Target, the PRC barrel domain of ribosome maturation factor RimM from Ligilactobacillus salivarius: DGNYYHHQIIGLDVFSEDNNYIGVIKEIMSPGANDVWVVKRKGSSDLLLPAIKDVIKKIDLEQNKVIIELLDGL

Starting binder, a nanobody: EVQLVESGGGLVQPGGSLTLSCAASGFTIDKTLIAWYRQAPGKKRELVAAIFDELFILYMDSVKGRFTISRDNAKNSVYLQMNSLRAEDTAVYYCARLDFSSGFRWSWGQGTLVTVSS

Folding the sequences together gives this model.
Amino acid sequence: DGNYYHHQIIGLDVFSEDNNYIGVIKEIMSPGANDVWVVKRKGSSDLLLPAIKDVIKKIDLEQNKVIIELLDGL
Amino acid sequence: EVQLVESGGGLVQPGGSLTLSCAASGFTIDKTLIAWYRQAPGKKRELVAAIFDELFILYMDSVKGRFTISRDNAKNSVYLQMNSLRAEDTAVYYCARLDFSSGFRWSWGQGTLVTVSS
């Protein structure tokens, strides 16, 4: 709970806390202490999500989804 | 103080090329994620390309094969080579960085205008 393999995260559907669909995680960058998740969105550019508590609110592997808080302007 | 200064924008014909530069100061680019974003009038800002190190480079689908992001650590600069330009590439291009060390804050330059027009 809190440590996940990349294959468990890639492919998850991404939702806001308001339950609005955002996209799907296609790739993870691991530059060091924290990962950045790359979210493919329909009709919009990829979204870069820092994988930190302030952004990643809930991971639900049973429902194949993750709940995030969107950062302003992105 | 962190600064990002974009340059190299201008007016170009479809099919032409431009090179954008992003000169950074107040931090070293080899330890942060640097991205180019663009914003056309009336549209949301969108990610164009990102670079962290030699192992992570990302492009939006519509620019793959046409745009190349690169960096020069000695000049503390990031570049966006834009080839085969199209009218839909017209936008203000912003250089931005994500600082992984202090709460994941984005810092933005002031932008450089690229106009692709016949």

The site combined hydrophobic target strand residues (M29, V36, V38, L48, P50) with loops carrying P31, N34, S45, D46, I52, L71 and L74. Numbering is sequential along each chain, with no antibody scheme, and all mutations are in the binder. Every structure and effect described here was predicted by computation, not measured. Each candidate was compared with the reference, the best design up to that point.

## Candidate 1: L58->K and G103->T

In CDR2, L58 rested on target V38, while G103 in CDR3 had no steady partner. With both mutations, the binder's predicted hold on the target was unchanged. K58 formed a salt bridge with target E27, perhaps offsetting the lost hydrophobic contact. The starting design remained the reference.

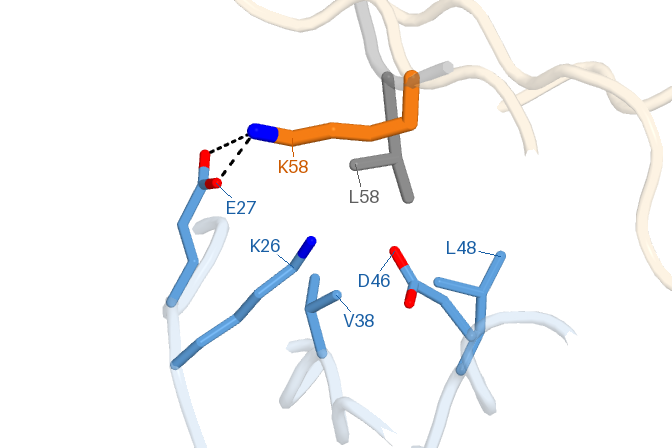
L58->K near target E27 and V38, with the old side chain gray, the new one orange and target residues blue. These views use one predicted model apiece and draw its polar contacts as dashes; some don't hold up in repeat predictions, and the text doesn't count them.

## Candidate 2: F52->L and F56->S

These CDR2 rings lay against target P31 and M29, respectively. Adding the mutations was predicted to make binding tighter. L52 met target S30 and P31, S56 only grazed target M29, and binder L33 reached target V36. Less bulk may have let the surfaces settle together. Both mutations were carried forward.

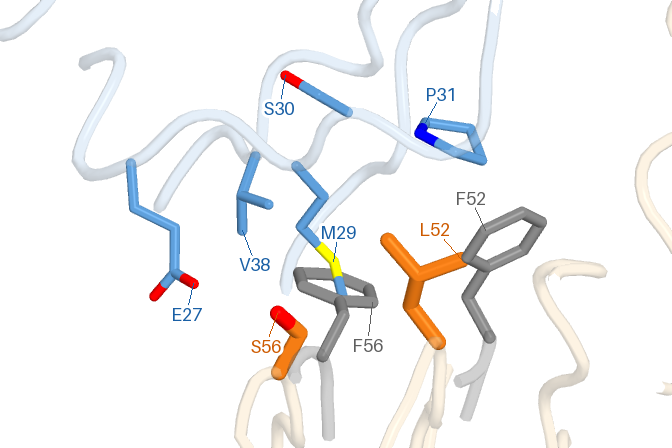
F52->L and F56->S beside target M29, S30 and P31.

## Candidate 3: F100->A

F100 in CDR3 covered target P31, N34 and V36. Introducing alanine gave no shift in predicted binding. A100 had no steady contact, but binder K44 hydrogen-bonded to target S44 and binder R105 met target L71, possibly compensating. The reference kept F100.

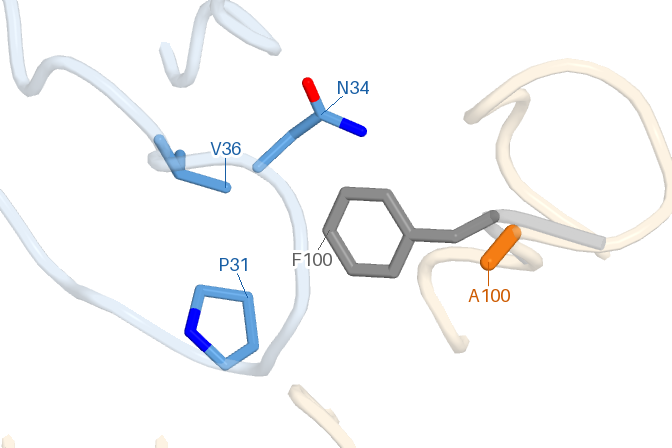
F100->A beside target P31, N34 and V36.

## Candidate 4: L58->M and F104->L

L58 touched target V38, and F104 touched target P50 and I52. This variant lost predicted affinity and was dropped. M58 moved onto target M29 and D46, and L104 onto target D54, V55 and L71. Binder D61 lost its salt bridge to target K40, but neither mutation could be blamed individually.

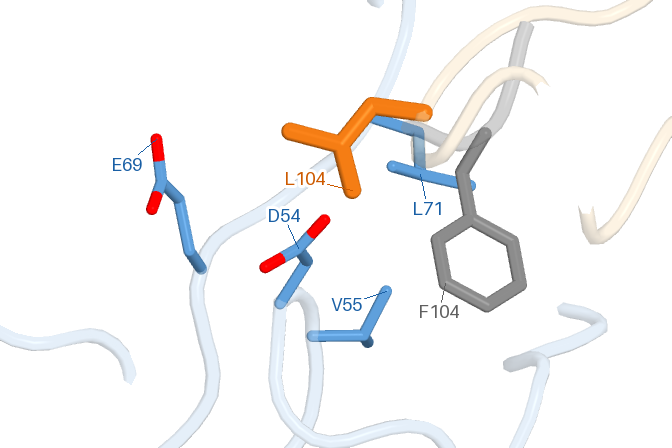
F104->L near target D54, V55 and L71, with the old binder overlaid on the new pose.

## Candidate 5: F100->L and F104->Y

F100 sat on target P31, N34 and V36, and F104 on target P50 and I52. With these mutations, the modelled hold stayed about the same, and the reference stood. L100 still covered target P31 and V36, while Y104 hydrogen-bonded to the backbone of target L48. The cost of taking a hydroxyl out of water may have cancelled that bond's benefit.

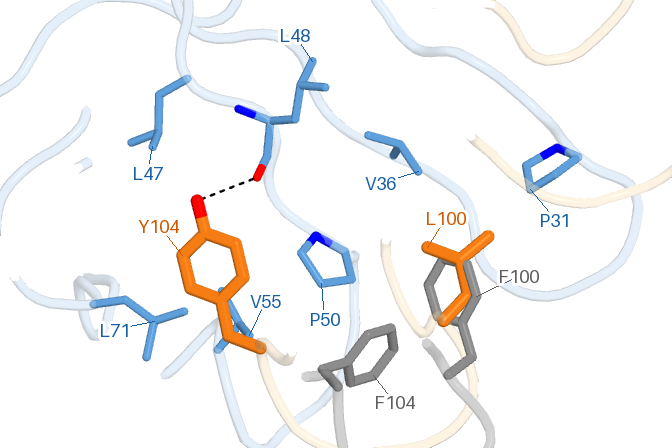
F100->L and F104->Y near target V36, L48 and P50, with the old binder overlaid on the new pose.

## Candidate 6: F104->Y and W106->F

F104 contacted target P50 and I52, and W106 lay across target L48 and L74. Adding this pair made no difference to computed binding, and neither was kept. Y104 hydrogen-bonded to the backbone of target L71. F106 retained only target L74, but binder L98 took up target L48, possibly covering for the smaller ring.

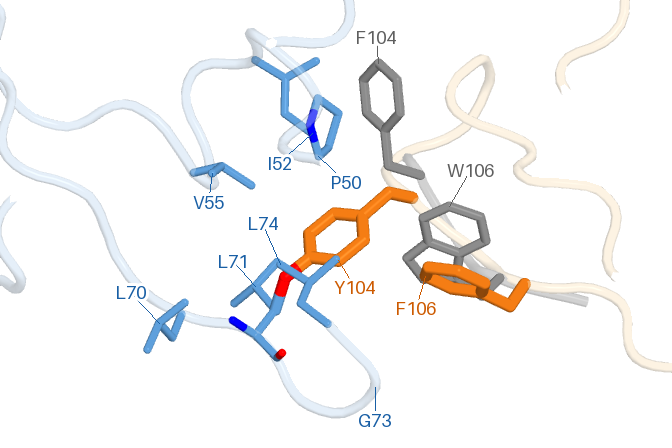
F104->Y and W106->F beside target P50, L71 and L74.

## Candidate 7: S56->G and F104->G

S56 skimmed target M29, while F104 leaned on target P50 and I52. Introducing two glycines improved predicted binding, and both entered the reference. Neither made more than faint contact, but binder L33 gained target L48 and binder W108 gained target L74. Extra room or backbone freedom may have helped other side chains pack.

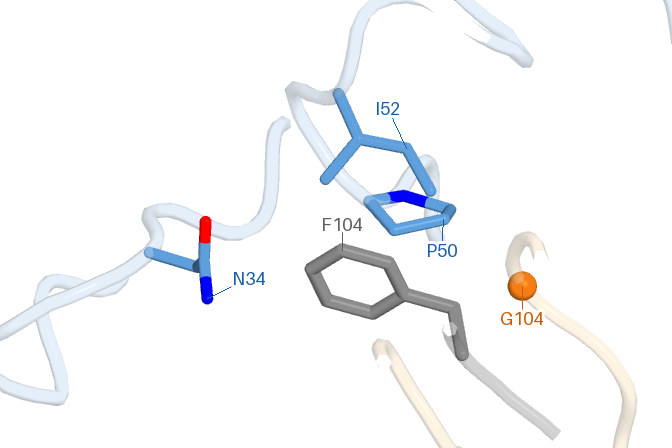
F104->G beside target N34, P50 and I52.

## Candidate 8: E54->N and F100->L

E54 in CDR2 had no steady partner, and F100 touched target N34, V36 and P50. The variant kept its predicted affinity and was not adopted. N54 merely brushed target P31, while L100 preserved all three contacts, suggesting that leucine could stand in for the ring.

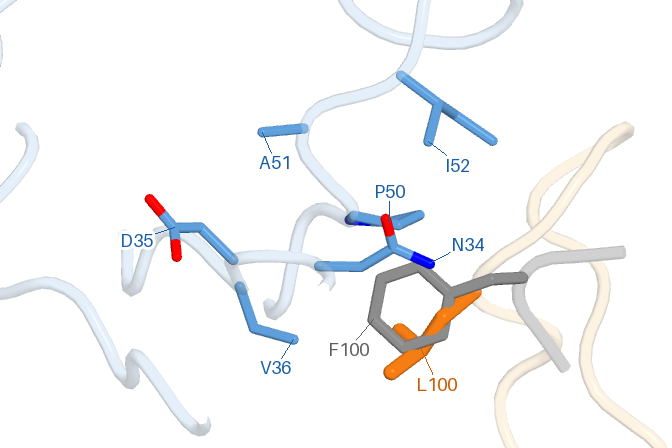
F100->L beside target N34, V36 and P50.

## Candidate 9: I57->T

I57 in CDR2 made only glancing contact with target M29. With threonine there, the predicted hold tightened, giving a new reference. T57 only brushed target E27 and M29, but binder framework residue M60 now packed against target S45 and D46, so the benefit may have been indirect.

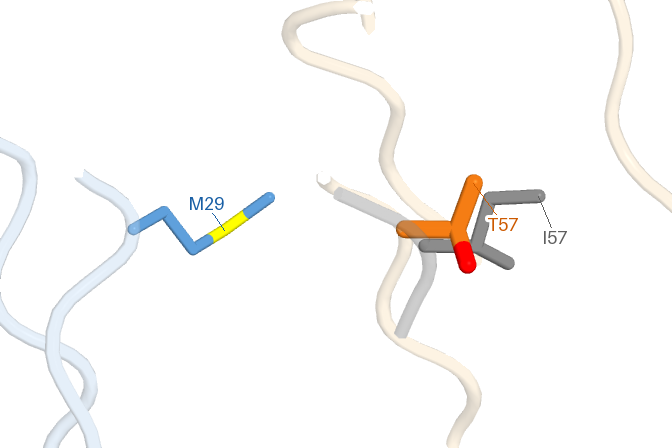
I57->T beside target M29.

## Candidate 10: D53->L and T57->F

D53 in CDR2 grazed target P31, and T57 grazed target E27 and M29. Adding these mutations was predicted to make binding far weaker, and they were discarded. L53 packed against target P31, but F57 found no partner, and binder L33 and L58 both lost target M29. The hydrophobic replacements may have unseated CDR2.

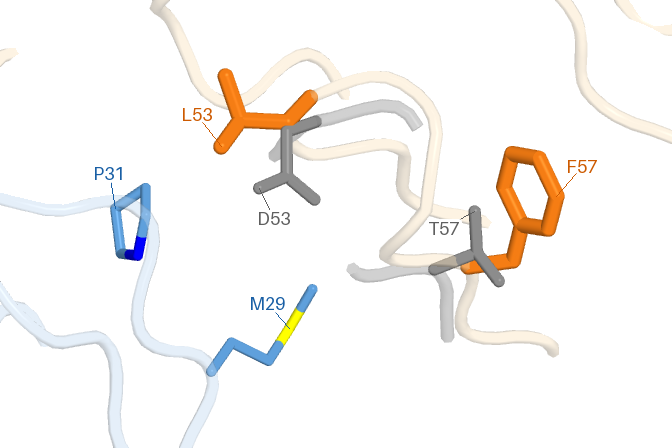
D53->L and T57->F near target M29 and P31.

## Candidate 11: D53->V and G103->R

D53 lightly touched target P31, as G103 did target I52, D54, V55 and L71. Introducing the pair brought a decline in predicted binding, so the reference stood. V53 met target P31 and R103 formed a salt bridge with target D54. Binder M60 left target S45 and D46, however, which may have outweighed those gains.

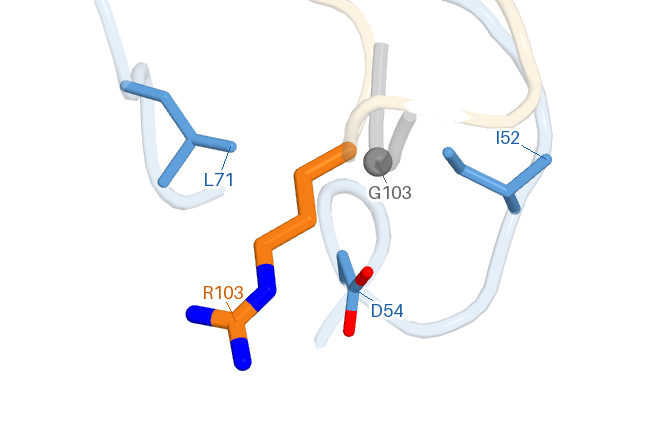
G103->R beside target I52, D54 and L71.

## Candidate 12: D53->F and F100->L

D53 bordered target P31, while F100 covered target N34, D35, V36 and P50. This variant lost predicted affinity and was set aside. F53 lay on target P31, L100 kept target N34 and V36, and binder M60 lost its contacts. Since candidate 8 tolerated L100, F53 was the likelier cause.

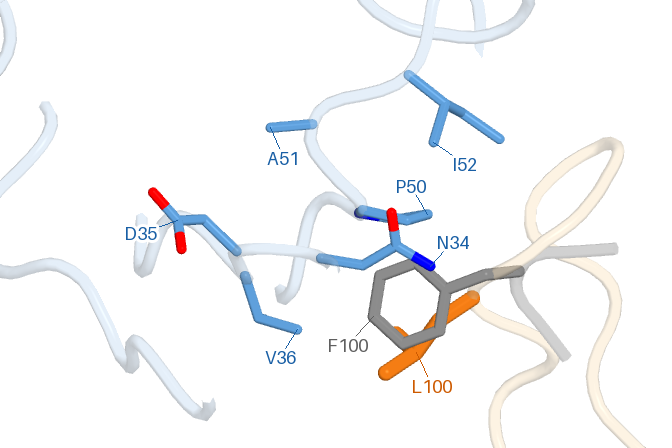
F100->L near target N34, D35, V36 and P50.

## Candidate 13: F100->Q and W106->V

F100 rested on target N34, D35, V36 and P50. W106 touched target L48 and made a backbone hydrogen bond to target D72. With both replaced, the modelled hold loosened greatly, and neither mutation was kept. The binder adopted a different pose, with Q100 on target V38, D46 and L48, and V106 on target P31. Removing both rings probably left CDR3 without its hydrophobic footing.

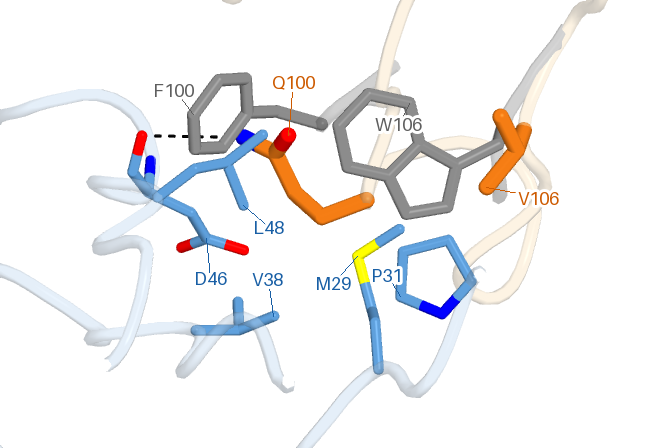
F100->Q and W106->V near target P31, D46 and L48, with the old binder overlaid on the new pose.

## Candidate 14: G56->L and G103->T

G56 skimmed target M29, and G103 skimmed target I52, D54, V55 and L71. Adding these side chains left expected binding about the same, and the reference stayed. L56 covered target M29, S30 and P31, and T103 met target D54 and L71. Binder L33 and L58 lost target M29, suggesting an even trade.

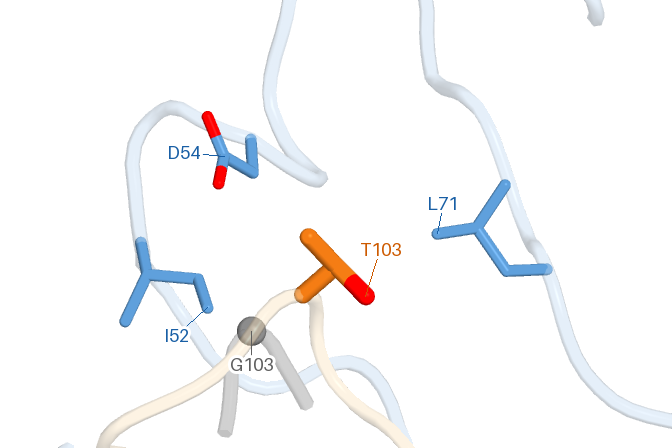
G103->T beside target I52, D54 and L71.

## Candidate 15: F100->I and G104->V

F100 spanned target N34, D35, V36 and P50, while G104 brushed target P50, I52 and L71. Introducing these mutations caused a steep decline in predicted binding, and both were dropped. V104 gained packing, but I100 lost target D35 and V36, and binder M60 disengaged. Two beta-branched residues may have restricted the shape of CDR3.

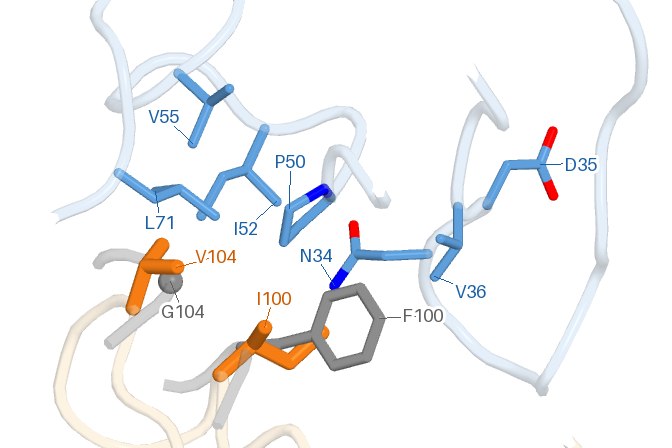
F100->I and G104->V near target V36, P50, I52 and L71.

## Candidate 16: L33->F

L33 in CDR1 sat among target M29, V36 and L48. The phenylalanine variant lost predicted affinity, so leucine stayed. F33 kept those partners and added target P31, but binder M60 came off target S45 and D46. The larger ring may have propped the surfaces apart.

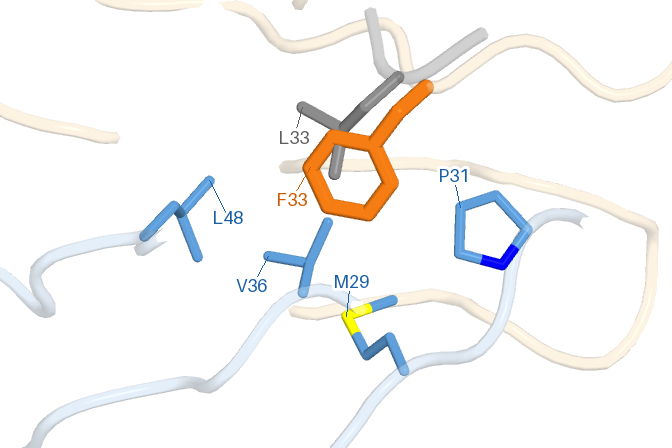
L33->F among target M29, P31, V36 and L48.

## What the predictions favored

The best design was candidate 9: EVQLVESGGGLVQPGGSLTLSCAASGFTIDKTLIAWYRQAPGKKRELVAAILDELGTLYMDSVKGRFTISRDNAKNSVYLQMNSLRAEDTAVYYCARLDFSSGGRWSWGQGTLVTVSS

It carried F52->L, F56->G, I57->T and F104->G relative to the start. Its predicted binding was far better, with moderate confidence in the modelled interface.

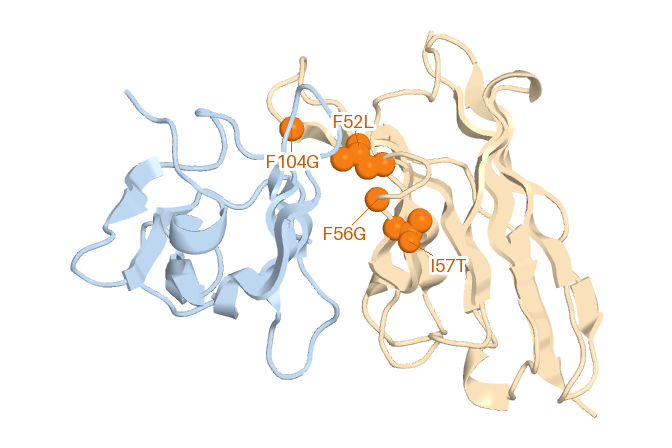
The final complex, with the target pale blue, the binder pale orange and mutated side chains as orange spheres.

The predictions favored a hydrophobic binder face of moderate bulk. Leucines at 33, 52 and 58 surrounded target M29. In the framework, L47 and M60 engaged target S45 and D46, and W108 met target L74. In CDR3, L98 and F100 covered target P50, and W106 covered target L48. Position 100 tolerated leucine, and earlier references tolerated A100 or F106. Small residues were favored nearby: threonine at 57, and glycines at 56 and 104, tested as a pair.

The predictions disfavored phenylalanine at binder position 33, losing both rings at 100 and 106, and pairing I100 with V104. Every candidate with a hydrophobic replacement for binder D53 also fared worse, though none isolated that change. New contacts often brought no predicted gain when existing packing was lost.